The target was the NAC-A/B domain of the nascent polypeptide-associated complex protein from Thermoplasma acidophilum.

Target sequence: RMNSREMRRLMAQMGIKSTEMDDVTKVIFKGKTKDYVIDNAQVTMIEAQGVKTFQVVGTMREVPKEPEE

Starting nanobody, numbered sequentially along the chain: QVQLVESGGSLVQPGGSLRLSCAASGRVGIIILMGWFRQAPGKEREFVAAIIWITGTTNYADSAKGRFTLSRDNTKNTVYLQMNSLKPDDTAVYYCAALMLETYGGKIYEEDYWGQGTQVTVSS

Modelled complex:
Amino acid sequence: RMNSREMRRLMAQMGIKSTEMDDVTKVIFKGKTKDYVIDNAQVTMIEAQGVKTFQVVGTMREVPKEPEE
Amino acid sequence: QVQLVESGGSLVQPGGSLRLSCAASGRVGIIILMGWFRQAPGKEREFVAAIIWITGTTNYADSAKGRFTLSRDNTKNTVYLQMNSLKPDDTAVYYCAALMLETYGGKIYEEDYWGQGTQVTVSS
Repeated sequence: RMNSREMRRLMAQMGIKSTEMDDVTKVIFKGKTKDYVIDNAQVTMIEAQGVKTFQVVGTMREVPKEPEE
Repeated sequence: QVQLVESGGSLVQPGGSLRLSCAASGRVGIIILMGWFRQAPGKEREFVAAIIWITGTTNYADSAKGRFTLSRDNTKNTVYLQMNSLKPDDTAVYYCAALMLETYGGKIYEEDYWGQGTQVTVSS
């Protein structure tokens, strides 16, 4: 609705897709020395020209690395 | 609260060149697309050129291909349109436009922003 008709047409021409990833409940970033967890994350995927990027919104906490079994 | 500020519009002779700039300022979100549209008197606003921010991929209207070059400065949230070999048909108000992701209320929204326009006139 806040997007003009011209902008929506351009998005389609350039192959830009936006997807709300409603089935994602948690995002984990596995770092070198620790992990980062966002519970109840809102995630939007933007795909452009075969490249996927993600915007993640939520409260992040740091956690120790998960042990291997 | 995002403002797009265009500059560079002027009067030039046919065959001349002009460089337009547009900077996004304020609470700038995540830019998805940024580029230029134009509107001549009595005509619908038409696409000129745009760049996909994350990839740097540019797309041009047929009327601009080979004559106009779009570039960007990521650090300044700015795009530039180099216009060469200008023709009287290029006379128009040129509008900067951007599509951004914004976050408020814990939710992500897509919003487009438009500048006020800069006049380009190509005439002898």

All structures and binding outcomes here were predicted by a computer model, not measured.

The first step made two changes in CDR3, L101->N and T103->V, and the modelled interaction stayed about as strong. L101 had rested against target I46 and Q55, whereas asparagine hydrogen-bonded to Q55. Valine kept T103's contact with target V57 but lost its bond to Q55, and binder I108 left target T44. One bond to Q55 may have stood in for the other. The starting design remained the incumbent.

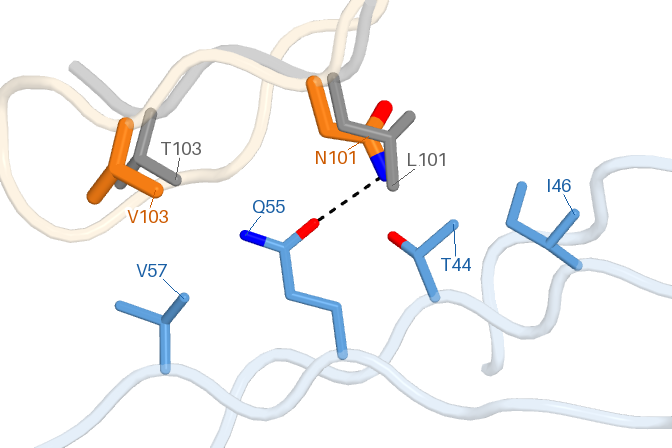
L101->N and T103->V beside target T44, I46, Q55 and V57, with old side chains in gray, new ones in orange and target residues in blue. Each close-up shows one of several predicted models, with close polar atoms joined by dashes; some don't hold up in repeat predictions, and the text doesn't count them.

K107->R, also in CDR3, made no real difference to predicted binding and was not kept. The lysine had leaned on target Q42, while the arginine formed a salt bridge with target E20. Binder E111 also paired with target R1, but these new charge pairs brought no evident benefit.

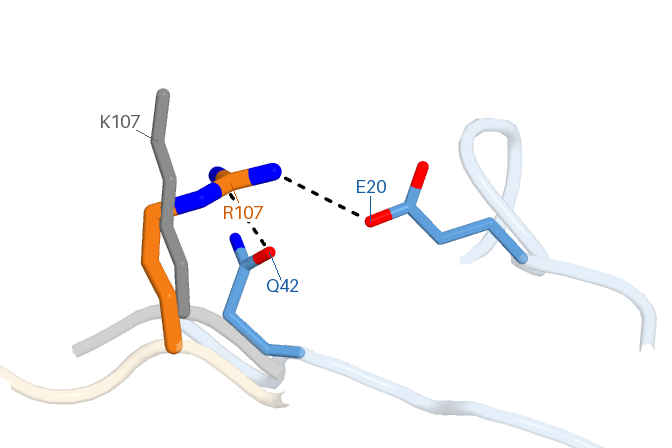
K107->R with target E20 and Q42.

With L33->N in CDR1, the design became far less likely to bind, by the model, and the incumbent stood. Leucine had nestled among the target's helical M7, L10, M11 and M14 and the nearby I16. The variant could not be placed reliably on the target, probably because a polar amide is a poor match for such a greasy patch.

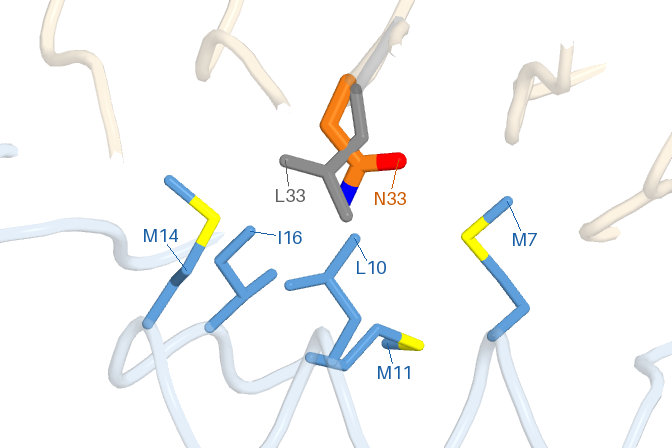
L33->N, laid onto the earlier design's pose, with target M7, L10, M11, M14 and I16.

Y104->W in CDR3 was expected neither to help nor to hurt, and was set aside. Neither aromatic ring made lasting contact with the target, which may explain the indifference. A hydrogen bond appeared elsewhere, between binder T57 and target Q49.

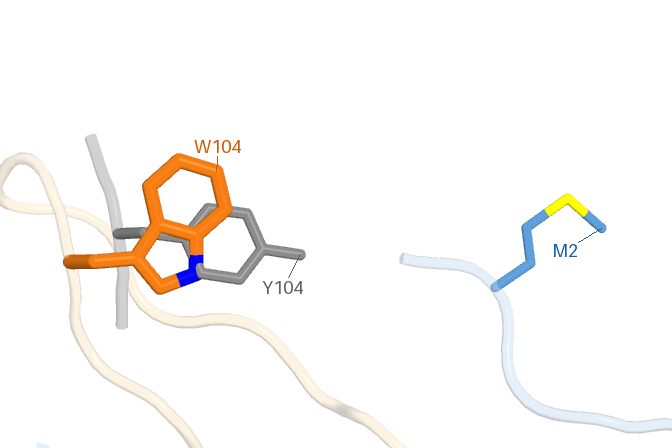
Y104->W with target M2.

The next step, T58->L in CDR2, left the modelled interaction essentially unchanged and was dropped. Threonine and leucine both only grazed target M14, so the extra hydrophobic surface apparently had little to bury itself against.

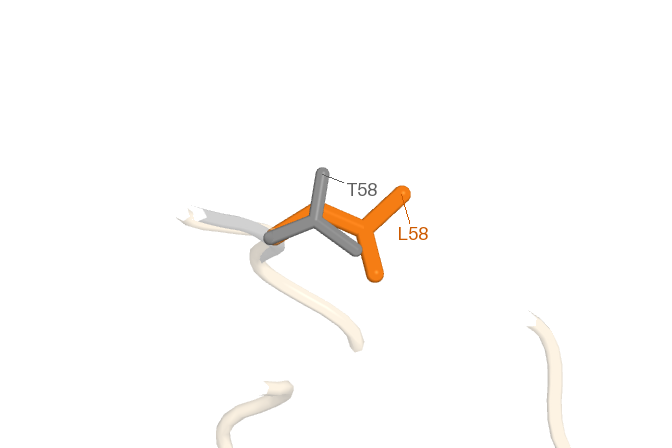
T58->L, with no target residue near enough to draw.

Together, N59->L in CDR2 and D112->N in CDR3 weakened the modelled interaction, so neither was kept. Leucine held N59's contact with target M14 and added Q13. At 112, asparagine still touched target M7 but lost the aspartate's packing against target S4 and its hydrogen bond to that residue's backbone. That uncompensated loss may have mattered, but either change could have been responsible.

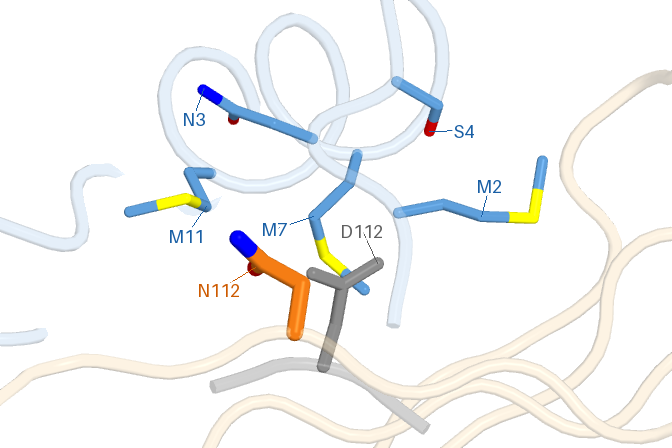
D112->N with target M2, N3, S4, M7 and M11.

Pairing T55->P in CDR2 with G106->W in CDR3 strengthened the modelled interaction and gave a new incumbent. Proline kept the threonine's contact with target V51 and added Q49. Glycine had only brushed target Q42 and V57, while tryptophan lay against target G58. Binder F37 and W114 gained target M7, although target Q42 lost its contact with binder K107 and its bond to the backbone of binder I108. Added packing plausibly explained the gain, but neither change was tested alone.

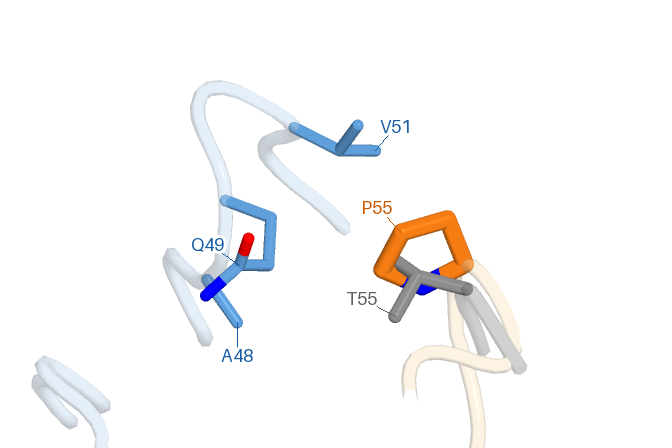
T55->P with target A48, Q49 and V51.

On that background, I30->T in CDR1 was expected to help, and it was carried forward. Isoleucine had hardly reached target Q55, but threonine hydrogen-bonded to it, suggesting that a small hydroxyl side chain suited this amide better than a hydrocarbon. Elsewhere, binder E110 gained a bond to target N3, binder L33 left target M14, and binder F37 and W114 let go of target M7.

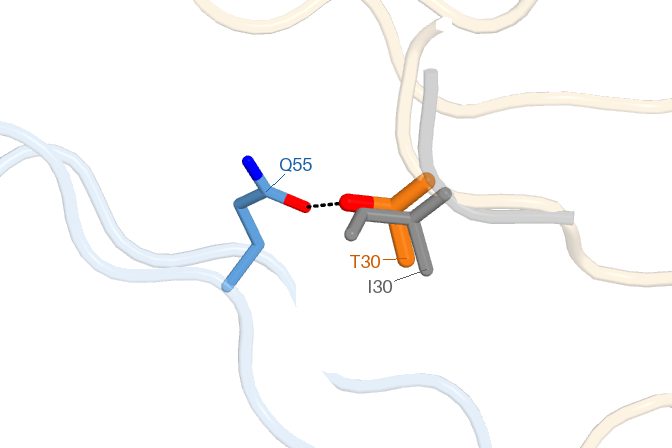
I30->T with target Q55.

The CDR3 changes L99->F and L101->P made binding much less likely, by the model, and were discarded. L99 had packed against target M7 and M11, and L101 against target T44, I46 and Q55. No trustworthy bound arrangement emerged for the variant. Phenylalanine might have crowded the target helix, or proline might have distorted the binder loop, but the step could not distinguish these.

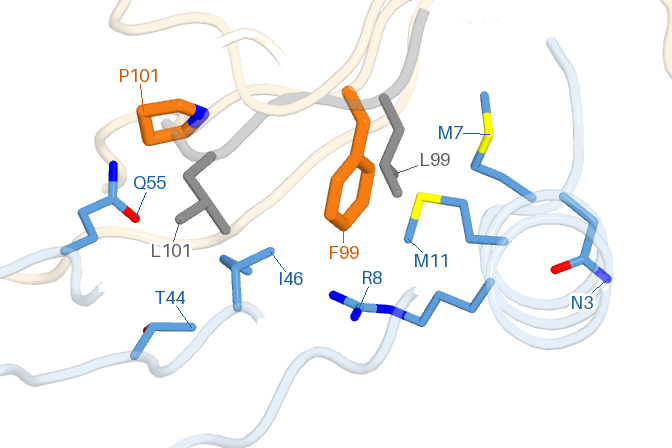
L99->F and L101->P with target residues including M7, M11, T44, I46 and Q55.

Predicted binding held about level after E110->L in CDR3, so the incumbent stayed. Glutamate had hydrogen-bonded to target N3 and S18. Leucine bonded to N3 through its backbone and touched target M11. Binder E111 and D112 gained polar contacts with target R1 and N3, respectively, while binder L33 lost target I16 and binder L101 lost target T44. The gains and losses seemed to cancel.

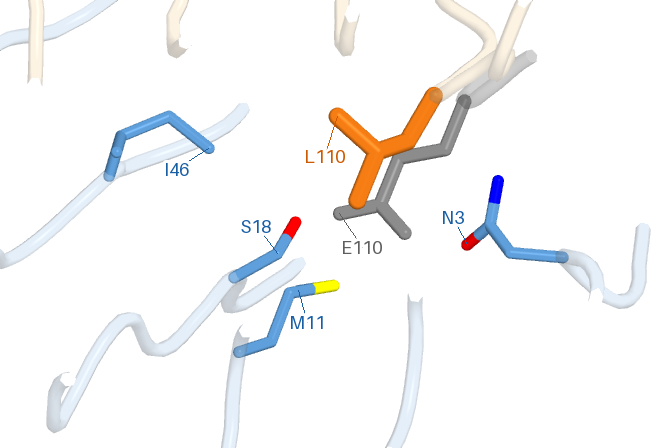
E110->L with target N3, M11, S18 and I46.

A50->P in CDR2 was expected to hurt and was not adopted. Both residues touched target M14, so the local contact did not explain the result. Farther away, binder T30 lost its bond to target Q55 and binder L33 lost target M7 and I16, though binder E44 gained a salt bridge with target R9. Proline's constrained backbone may have shifted how the nanobody sat.

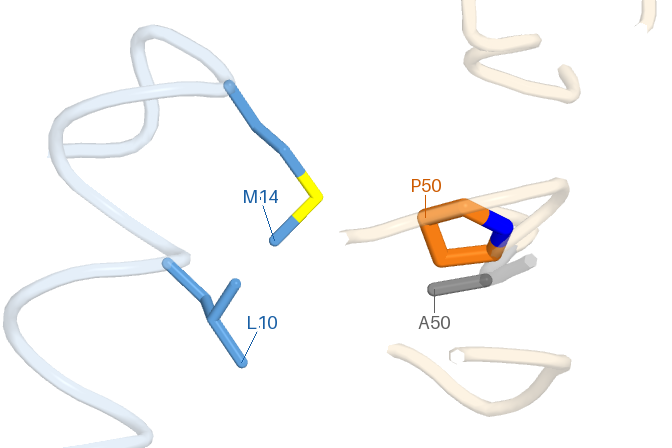
A50->P with target L10 and M14.

When T30->L in CDR1 was combined with the CDR2 reversion P55->T, the modelled interaction got weaker, and the incumbent stood. Leucine could not keep T30's hydrogen bond to target Q55 and only skimmed target T53 and Q55. Threonine at 55 still touched target V51 and exchanged packing on target Q49 for a hydrogen bond. Losing the Q55 bond fitted the earlier result at position 30, though the reversion may have contributed.

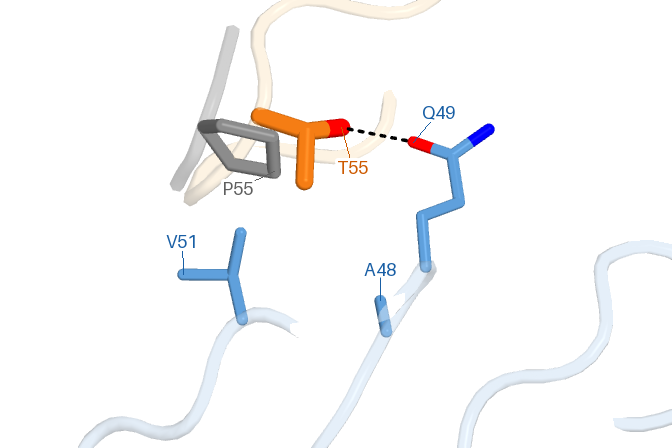
P55->T with target A48, Q49 and V51.

T30->F in CDR1 with L101->G in CDR3 left the design less likely to bind, by the model, and both were dropped. Phenylalanine gave up the bond to target Q55 for only glancing contact with it and target T53. Glycine removed the side chain that had covered target T44, I46 and Q55. Both changes loosened contact with the same target strands, so either could have carried the cost.

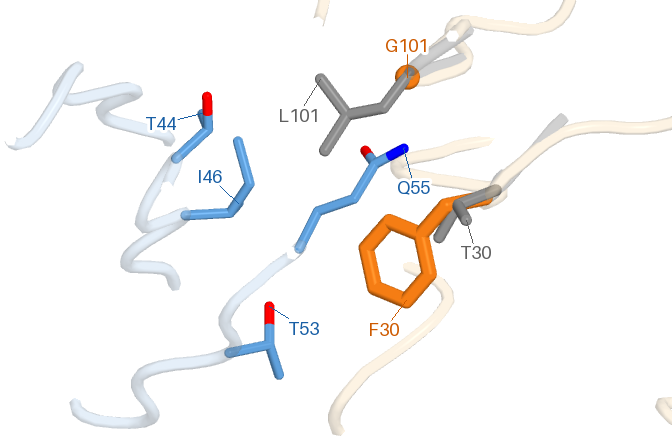
L101->G and T30->F with target T44, I46, T53 and Q55.

After L101->Y and I108->L, both in CDR3, the modelled interaction was far weaker, and neither change was retained. Tyrosine kept target T44 and Q55 but lost I46. I108 had spanned target Q42, V43, T44, Q55 and V57, whereas leucine packed only against V57, with a backbone bond to Q42. Binder L33, F37 and P55 also lost contacts. Shape, beyond hydrophobicity alone, seemed to matter on these strands, although the two changes were not separated.

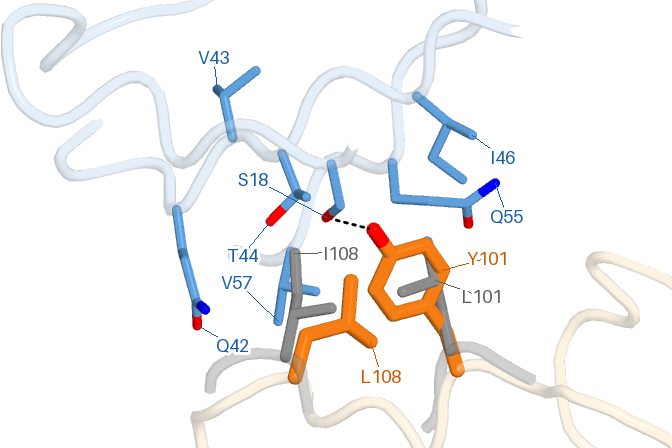
I108->L and L101->Y with target residues including Q42, V43, T44, I46, Q55 and V57.

E110->Q in CDR3 had little effect on predicted binding and was not kept. Glutamine preserved the hydrogen bond to target S18 and lost the one to target N3. As with leucine, the result suggested that this position did not need a negative charge.

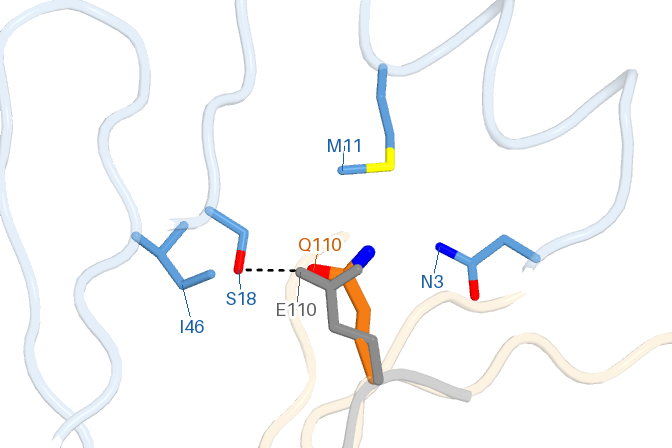
E110->Q with target N3, M11, S18 and I46.

With E102->Q and D112->G in CDR3, the design was more likely to bind, by the model, and became the incumbent. Neither residue at 102 engaged the target consistently. D112 had touched target N3, S4 and M7 and hydrogen-bonded to S4, while glycine made a backbone-to-backbone bond with target M2. Binder I32 gained target I16, and binder L33 and F47 gained target M14. L33 left target M7, and target E6 lost binder F37 and its salt bridge with binder R45. Glycine's flexibility may have let the target's N-terminal segment settle differently, but removing negative charge at either position could also have helped.

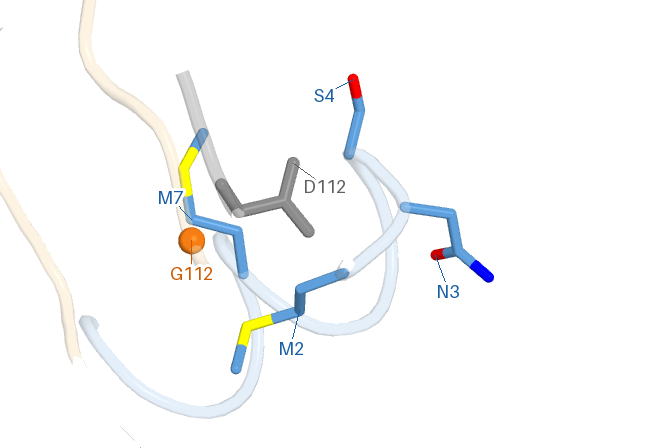
D112->G with target M2, N3, S4 and M7.

That incumbent was the best design overall, with a modelled interaction far stronger than at the start and a confidently predicted interface. It carried I30->T, T55->P, E102->Q, G106->W and D112->G.

Final sequence: QVQLVESGGSLVQPGGSLRLSCAASGRVGTIILMGWFRQAPGKEREFVAAIIWIPGTTNYADSAKGRFTLSRDNTKNTVYLQMNSLKPDDTAVYYCAALMLQTYGWKIYEEGYWGQGTQVTVSS

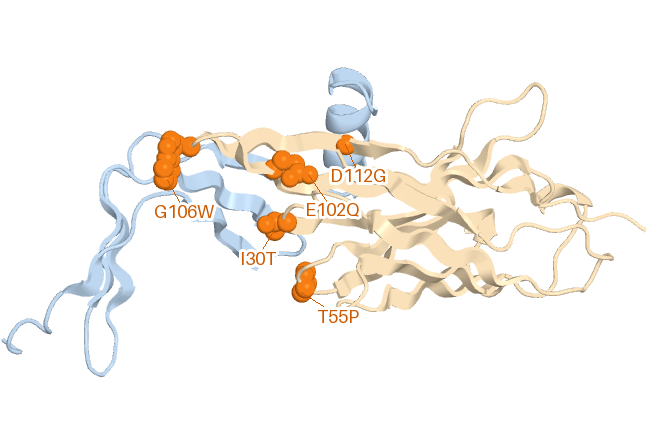
The final complex, with the target in pale blue, the binder in pale orange and the side chains that differ from the start as orange spheres.

The predictions favored a binder that covered two target surfaces with hydrophobic side chains. Around the target helix and I16, binder L33 was the best-supported anchor, accompanied by I32, F37, F47, I52 and L99. On the target strands bearing T44, I46, Q55 and V57, the favored arrangement was aliphatic L101 and I108 in the binder, plus a small hydrogen-bonding residue at 30 facing target Q55. Binder P55, W106, Q102 and G112 were favored too, though only as members of paired changes.

The predictions argued against asparagine at binder position 33, proline at 50 and bulky hydrophobic residues at 30. They also disfavored the pairs that put proline, glycine or tyrosine at 101, including those with F99 or L108, while an asparagine at 101 that bonded to target Q55 was tolerated alongside V103. Binder positions 58, 104, 107 and 110 accepted the changes tried, and extra salt bridges alone offered no expected gain.